Interviewer: The target is a DUF4440 domain-containing protein from Burkholderia: MEPRFTLAQMRDVWIDAYRHADVEQFDFVASPNFFVLHEAHIRTKAQFLARMRVVAAERASNRSGIAYRDETMQIVTRGQRATITGIGTVRINQAIDSRFNFVEQWCVIDARWRIASLRHEHK

The starting nanobody is: EVQLVESGGGLVQPGGSLRLSCAASGFSISDYYMSWVRQAPGKGLEWIGRISFLGRIYYNPSLKSLVTISRDNSKNTLYLQMNSLRAEDTATYYCARENVSLDSFDYWGQGTTVTVSS

Predicted complex (target, then binder):
């Protein structure tokens, strides 16, 4: 049985959450054992969501947001798992703030694509 | 063929209300992020807000108190309710389908014109 929403659709929810620091959407899309790998450090789902609540509060106080877009993106799907890799670009006030390689691991849990892990490496 | 057709524009007095519709064909709005955008005469495009396929809505903070976005999936139609209209709300109003990963709009309607004048 196929998930109700495609991988691309659920990834769009993740990207939208990232742009708006939307903790509820992050929680919805992230798997229960979601983790972030940044350099040599791992954040659990709980640690990631706590960090995003701080970011959301900071953005609300100065009404700032980010403009994220994929520069490149490739999906490799195998059964109920998928790896999404590429280069992402973040702009703040129309200026490039960062550019990074990303690796996302996705899996189907309870008939829904969810993100299981995220790795970012600055270029 | 993907099509978006806006309707419901017209002349309205200041303080009035108006509801715009966007009828979609060639795709299901229940599968996409959909936006409202407007362009006042001689001005650039101004994003009004969006609704996700999950029903989550975001508004331009400067317009949040004046507008409400909704949809009716069974009619494949997106709505924009505008209240307390002022002369500066005079514009052509467009609905657009988003490409979220590219942060762009891939299809637009032809627009419907709202004129706020006493």
């Amino acid at each position: 049985m196929e998930p109700r929403f495609t991988l691309a659709q659920m990834r769009d929810v993740w990207i939208d959450a990232y742009r708006h620091a939307d903790v509820e959407q992050f929680d919805f899309v992230a798997s229960p054992n979601f983790f972030v790998l940044h350099e040599a450090h791992i954040r659990t789902k709980a640690q990631f969501l706590a960090r995003m609540r701080v970011v959301a509060a900071e953005r609300a106080s100065n009404r700032s947001g980010i403009a994220y877009r994929d520069e490149t993106m490739q999906i490799v799907t195998r059964g109920q798992r998928a790896t999404i890799t590429g280069i992402g670009t973040v702009r703040i006030n129309q200026a490039i703030d960062s550019r990074f390689n990303f690796v996302e691991q996705w899996c189907v849990i309870d008939a829904r694509w969810r993100i299981a892990s995220l790795r970012h490496e600055h270029k | 063929e993907v099509q978006l057709v806006e309707s419901g524009g017209g002349l309205v007095q200041p303080g009035g209300s108006l509801r715009l519709s966007c009828a979609a064909s060639g795709f299901s709005i229940s599968d996409y992020y959909m936006s409202w955008v407007r362009q006042a005469p001689g001005k650039g495009l101004e994003w009004i807000g969006r609704i996700s396929f999950l029903g989550r809505i975001y508004y331009n903070p400067s317009l949040k108190s004046l507008v409400t976005i909704s949809r009716d999936n069974s009619k494949n139609t997106l709505y924009l309710q505008m209240n307390s209209l002022r002369a500066e709300d005079t514009a052509t109003y467009y609905c657009a389908r988003e490409n979220v990963s590219l942060d762009s709009f891939d299809y637009w309607g032809q627009g419907t014109t709202v004129t706020v004048s006493s």

Designer: Every structure and outcome here is a computed prediction, with no experimental confirmation.

Interviewer: Numbering each chain sequentially, what does Tyr33Ala do in the binder's CDR1?

Designer: Tyr33 rests against the target's helical Asp12 and Asp16. The substitution is predicted to be very harmful. No reliable binding arrangement emerges, perhaps because alanine leaves the ring's space empty.

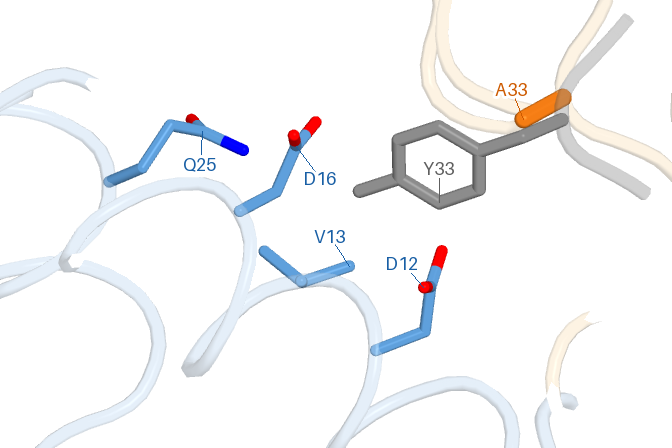
Tyr33Ala near target Asp12 and Asp16, with the old side chain gray, the new one orange and target residues blue. These views use one predicted model apiece and draw its polar contacts as dashes; the description keeps to bonds found in a majority of the models.

Interviewer: What about Asp31Ser+Tyr33Ile?

Designer: This replaces the same ring along with Asp31, which makes a backbone hydrogen bond with target Gln9. The pair is predicted to destabilize the complex severely. The binder cannot be placed with confidence, and neither substitution can be blamed alone.

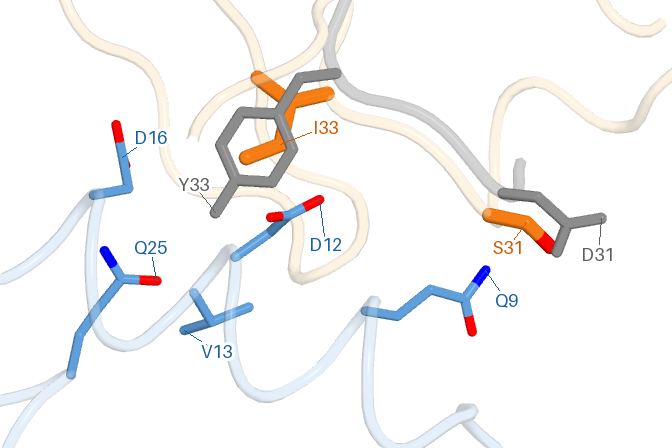
Asp31Ser+Tyr33Ile with target Gln9, Asp12 and Asp16.

Interviewer: And Tyr33Lys, where the ring meets those aspartates?

Designer: It is predicted to be harmful, so the starting design remains the baseline. Lysine forms salt bridges with target Asp12 and Asp16, but nears the target's positive Arg19, and hydrogen bonds to Gln9 and Gln25 disappear elsewhere. Charge pairing apparently cannot replace the ring.

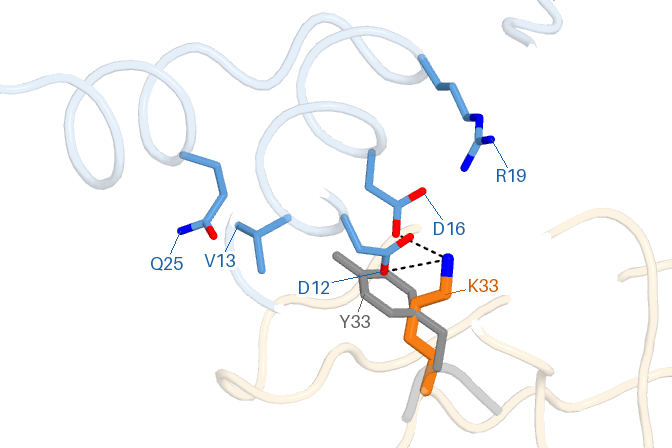
Tyr33Lys among target Asp12, Asp16 and Arg19.

Interviewer: How does Asp31Glu fare?

Designer: Asp31 offers only that backbone bond with target Gln9. Lengthening it is predicted to be helpful, and this variant becomes the baseline. Glutamate keeps the bond, while binder Arg56 stops packing against target Asp22. These contacts do not explain the gain.

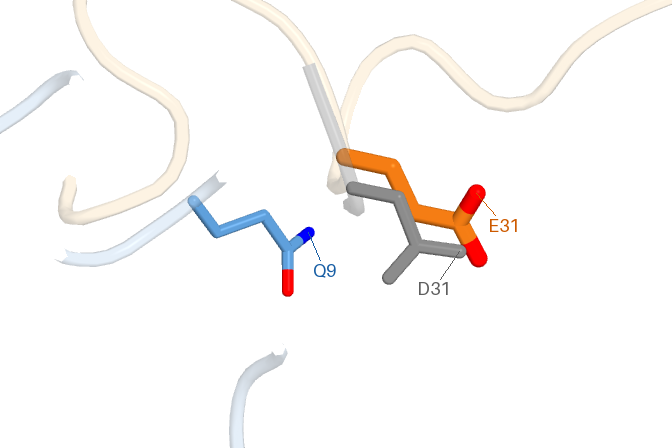
Asp31Glu beside target Gln9.

Interviewer: What happens with Arg50His in CDR2?

Designer: Arg50 forms a salt bridge with target Asp16 and a hydrogen bond with His20, although it lies near Arg19. Histidine is predicted to destabilize the complex greatly. No dependable pose results, plausibly because a shorter, mostly neutral side chain cannot maintain the bridge.

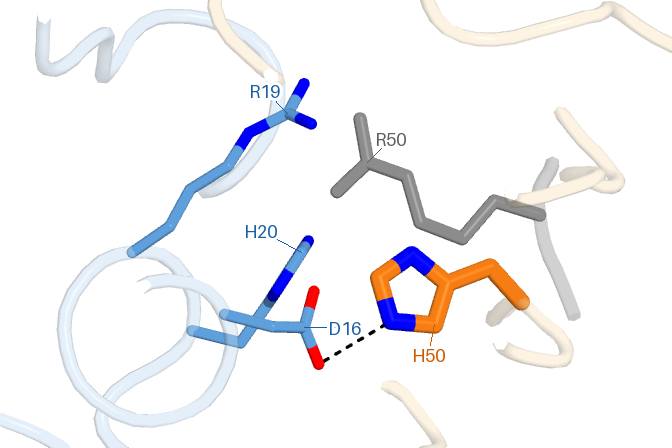
Arg50His with target Asp16, Arg19 and His20.

Interviewer: And Leu54Val+Tyr58Leu, in the same loop?

Designer: Leu54 nestles against target Phe5, Val13 and Phe28. Tyr58 lies against target Asp16, His20 and Asp22, hydrogen bonding to Asp22 and Gln25. Together the substitutions are predicted to be harmful. Valine loses Val13, leucine retains only His20, and binder Glu98 approaches the like-charged target Asp16. Lost packing or lost hydrogen bonds could be responsible.

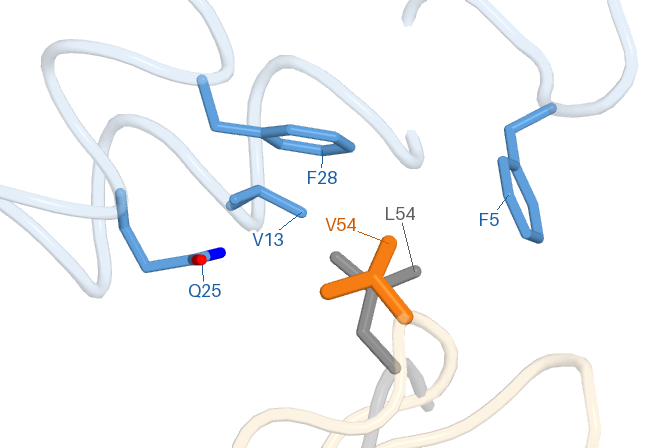
Leu54Val against target Phe5, Val13 and Phe28.

Interviewer: What does Tyr58Arg do by itself?

Designer: It removes the same tyrosine, with its bonds to target Asp22 and Gln25. This is predicted to stabilize the complex, and Arg58 joins the baseline. Arginine lies against His20, hydrogen bonds to it and forms a salt bridge with Asp22. A long, positive side chain probably suits this acidic spot.

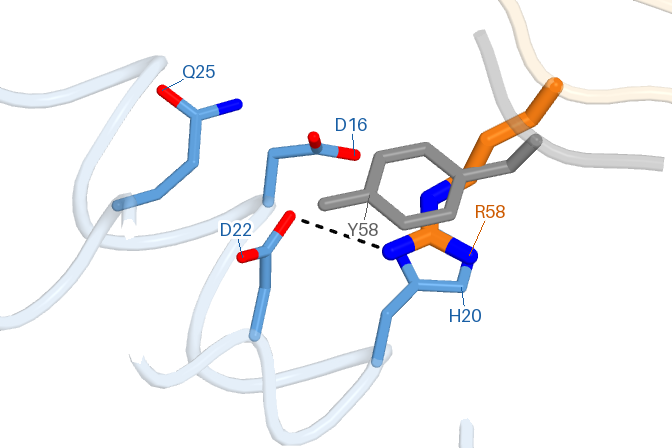
Tyr58Arg near target His20, Asp22 and Gln25.

Interviewer: Back in CDR1, what about Tyr33Phe?

Designer: In this baseline, Tyr33 leans on target Asp16. Removing its hydroxyl is predicted to be harmless, with no clear gain, so tyrosine stays. Phenylalanine touches Asp12, Val13 and Asp16. Given the alanine and lysine results, the aromatic ring seems to be what matters.

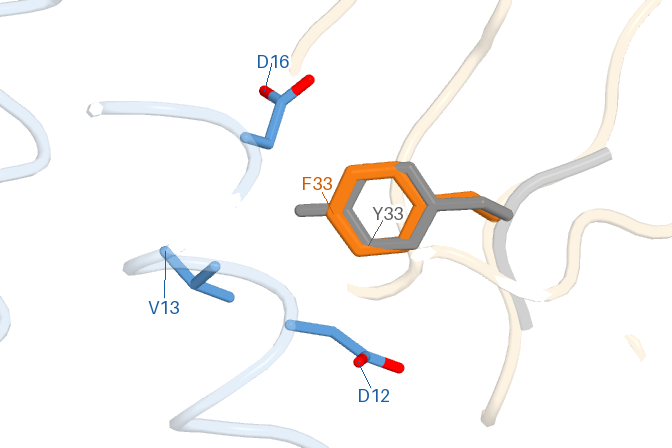
Tyr33Phe against target Asp12, Val13 and Asp16.

Interviewer: How does CDR3 respond to Val100Tyr+Asp103Trp?

Designer: Val100 contacts target Asp12 and Ile15 and makes a backbone hydrogen bond with Arg19, while Asp103 sits against that arginine in a salt bridge. The variant is predicted to be very harmful. It yields no trustworthy pose. Crowding, loss of the acid or both might explain that.

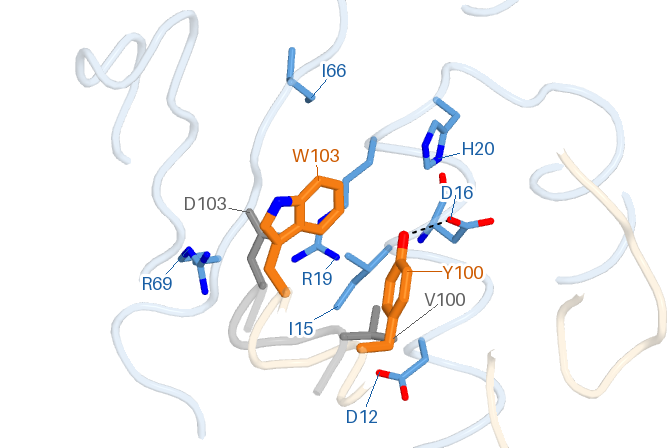
Val100Tyr+Asp103Trp around target Asp12, Ile15 and Arg19.

Interviewer: What about Glu31Asp+Leu102Glu?

Designer: Glu31 has the backbone bond with target Gln9, and Leu102 in CDR3 only grazes target Arg69 and Asp70. The combination is predicted to be helpful, and both substitutions enter the baseline. The restored Asp31 keeps the bond, and Glu102 forms a salt bridge with Arg69. Elsewhere, binder Arg56 gains packing against target Glu24, while binder Ser101 loses its backbone bond to target Asp70. A polar residue may suit Arg69 better than leucine, but neither substitution is isolated here.

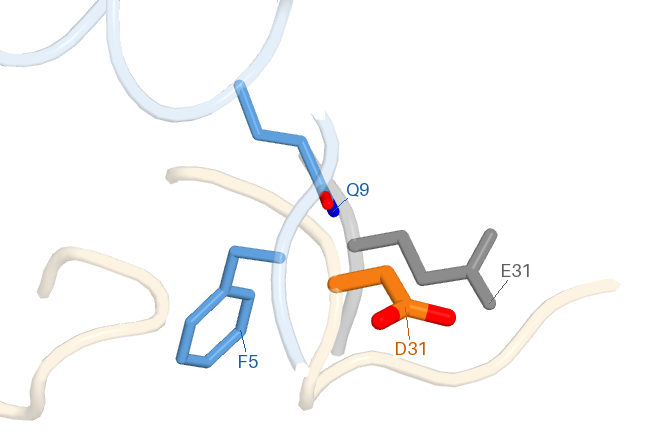
Glu31Asp with target Phe5 and Gln9.

Interviewer: And Arg56Lys in CDR2?

Designer: Arg56 forms salt bridges with target Asp22 and Glu24 and lies along Glu24 and Gln25. Lysine is predicted to destabilize the complex. It keeps Asp22 and Gln25 but loses Glu24, suggesting that arginine's broad charged group spans the acids better.

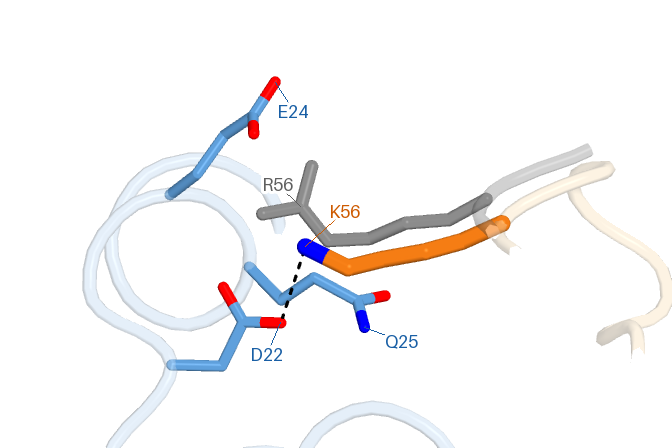
Arg56Lys beside target Asp22, Glu24 and Gln25.

Interviewer: What does Ser101Tyr do in CDR3?

Designer: Ser101 just brushes target Asp12, Arg19 and Arg69. Tyrosine there is predicted to be strongly harmful. Yet it hydrogen bonds to target Arg11 and Asp12, contacts Ile15 and Tyr68, and pairs its backbone with that of Tyr68. These contacts leave the loss unexplained, although accommodating the ring might disturb the overall fit.

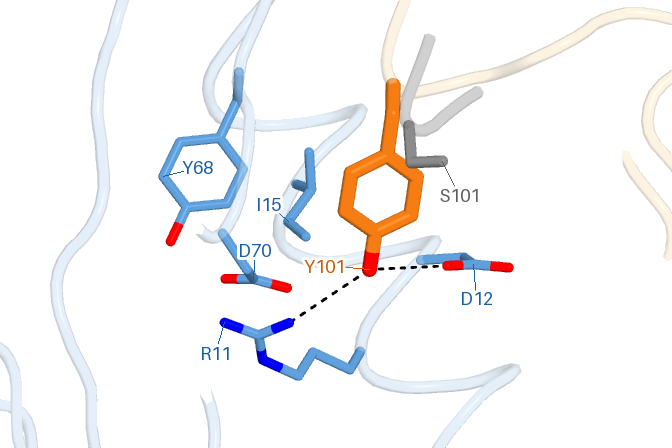
Ser101Tyr near target Arg11, Asp12, Ile15 and Tyr68, with the old binder overlaid on the new pose.

Interviewer: How about Tyr33Arg+Leu54Ile?

Designer: Tyr33 meets target Asp16, and Leu54 covers target Phe5, Val13 and Phe28. Replacing both is predicted to destabilize the complex sharply. The binder's placement becomes uncertain. That fits the other variants lacking a ring at position 33, though isoleucine's different branching may also contribute.

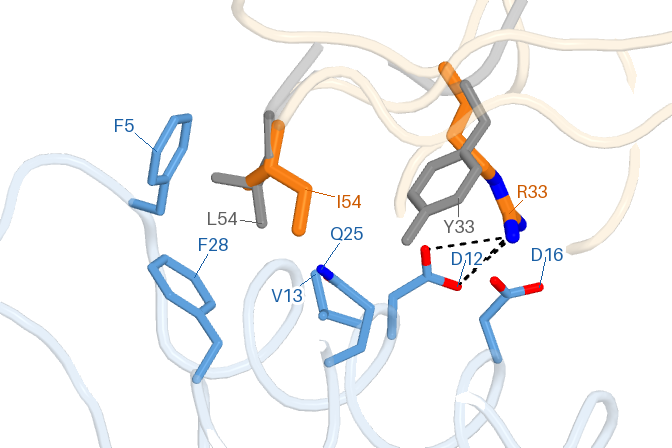
Tyr33Arg+Leu54Ile with target Phe5, Val13, Asp16 and Phe28.

Interviewer: And Glu102Ser?

Designer: Glu102 holds the salt bridge with target Arg69. Serine is predicted to be harmless, about level with the baseline, which keeps glutamate. It makes a backbone hydrogen bond with Arg69 instead, so the bridge appears dispensable.

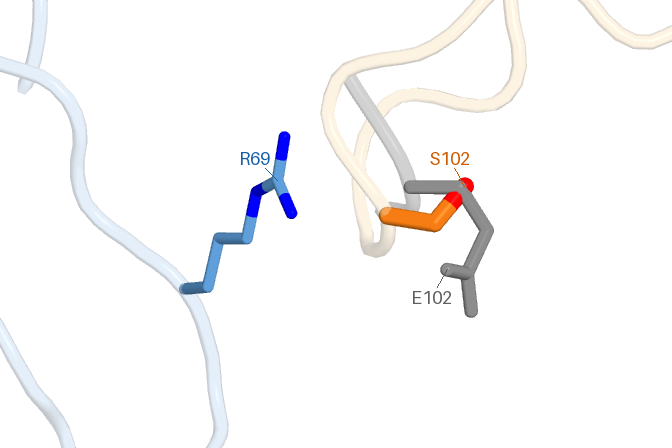
Glu102Ser beside target Arg69.

Interviewer: What happens with Phe53Arg+Asp103Ile?

Designer: Phe53 in CDR2 presses against target Phe5, Gln9 and Val13, and Asp103 pairs with target Arg19. This variant is predicted to be highly harmful. No credible pose emerges. Putting charge on a largely hydrophobic patch or removing Arg19's partner could each be costly.

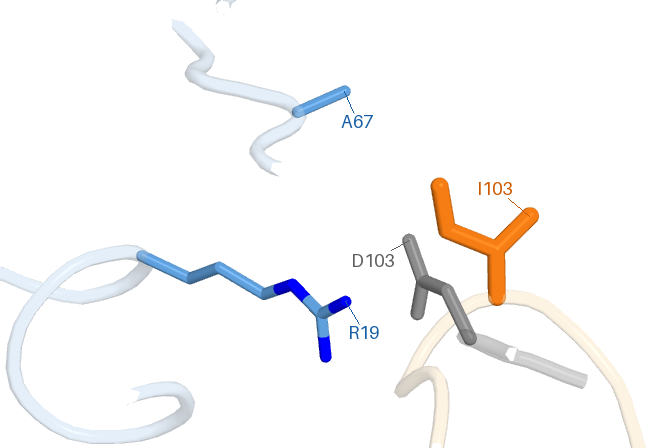
Asp103Ile near target Arg19 and Ala67, with the variant overlaid on the earlier design's pose.

Interviewer: Which design comes out best overall?

Designer: It carries Tyr58Arg+Leu102Glu, with position 31 back at aspartate. Together these are predicted to stabilize the complex greatly relative to the start. The modelled interface is confident, although here Arg58 retains only its packing against target His20.

Its sequence is: EVQLVESGGGLVQPGGSLRLSCAASGFSISDYYMSWVRQAPGKGLEWIGRISFLGRIRYNPSLKSLVTISRDNSKNTLYLQMNSLRAEDTATYYCARENVSEDSFDYWGQGTTVTVSS

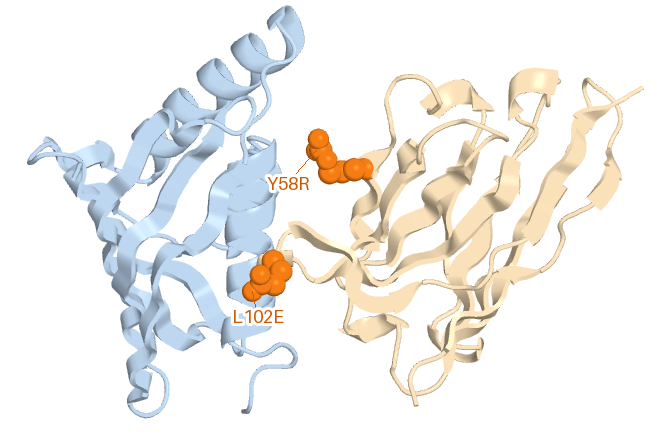
The whole final complex, with the target pale blue, the binder pale orange and the side chains from Tyr58Arg+Leu102Glu as orange spheres.

Interviewer: What does this target want from a binder?

Designer: The predictions favor an aromatic ring at binder position 33 against target Asp16, and arginines at 50, 56 and 58 facing the target's Asp16, His20, Asp22 and Glu24. They also favor keeping hydrophobic Phe53 and Leu54 over the target's Phe5, Val13 and Phe28 patch, and Val100 and Asp103 beside target Arg19, though that evidence comes only from paired substitutions. Binder position 102 accepts glutamate or serine, and position 31 accommodates either acid.

They disfavor removing the ring at 33, putting bulky tyrosine at 101, and substituting histidine for Arg50 or lysine for Arg56. On this surface, shape and reach appear to matter alongside charge.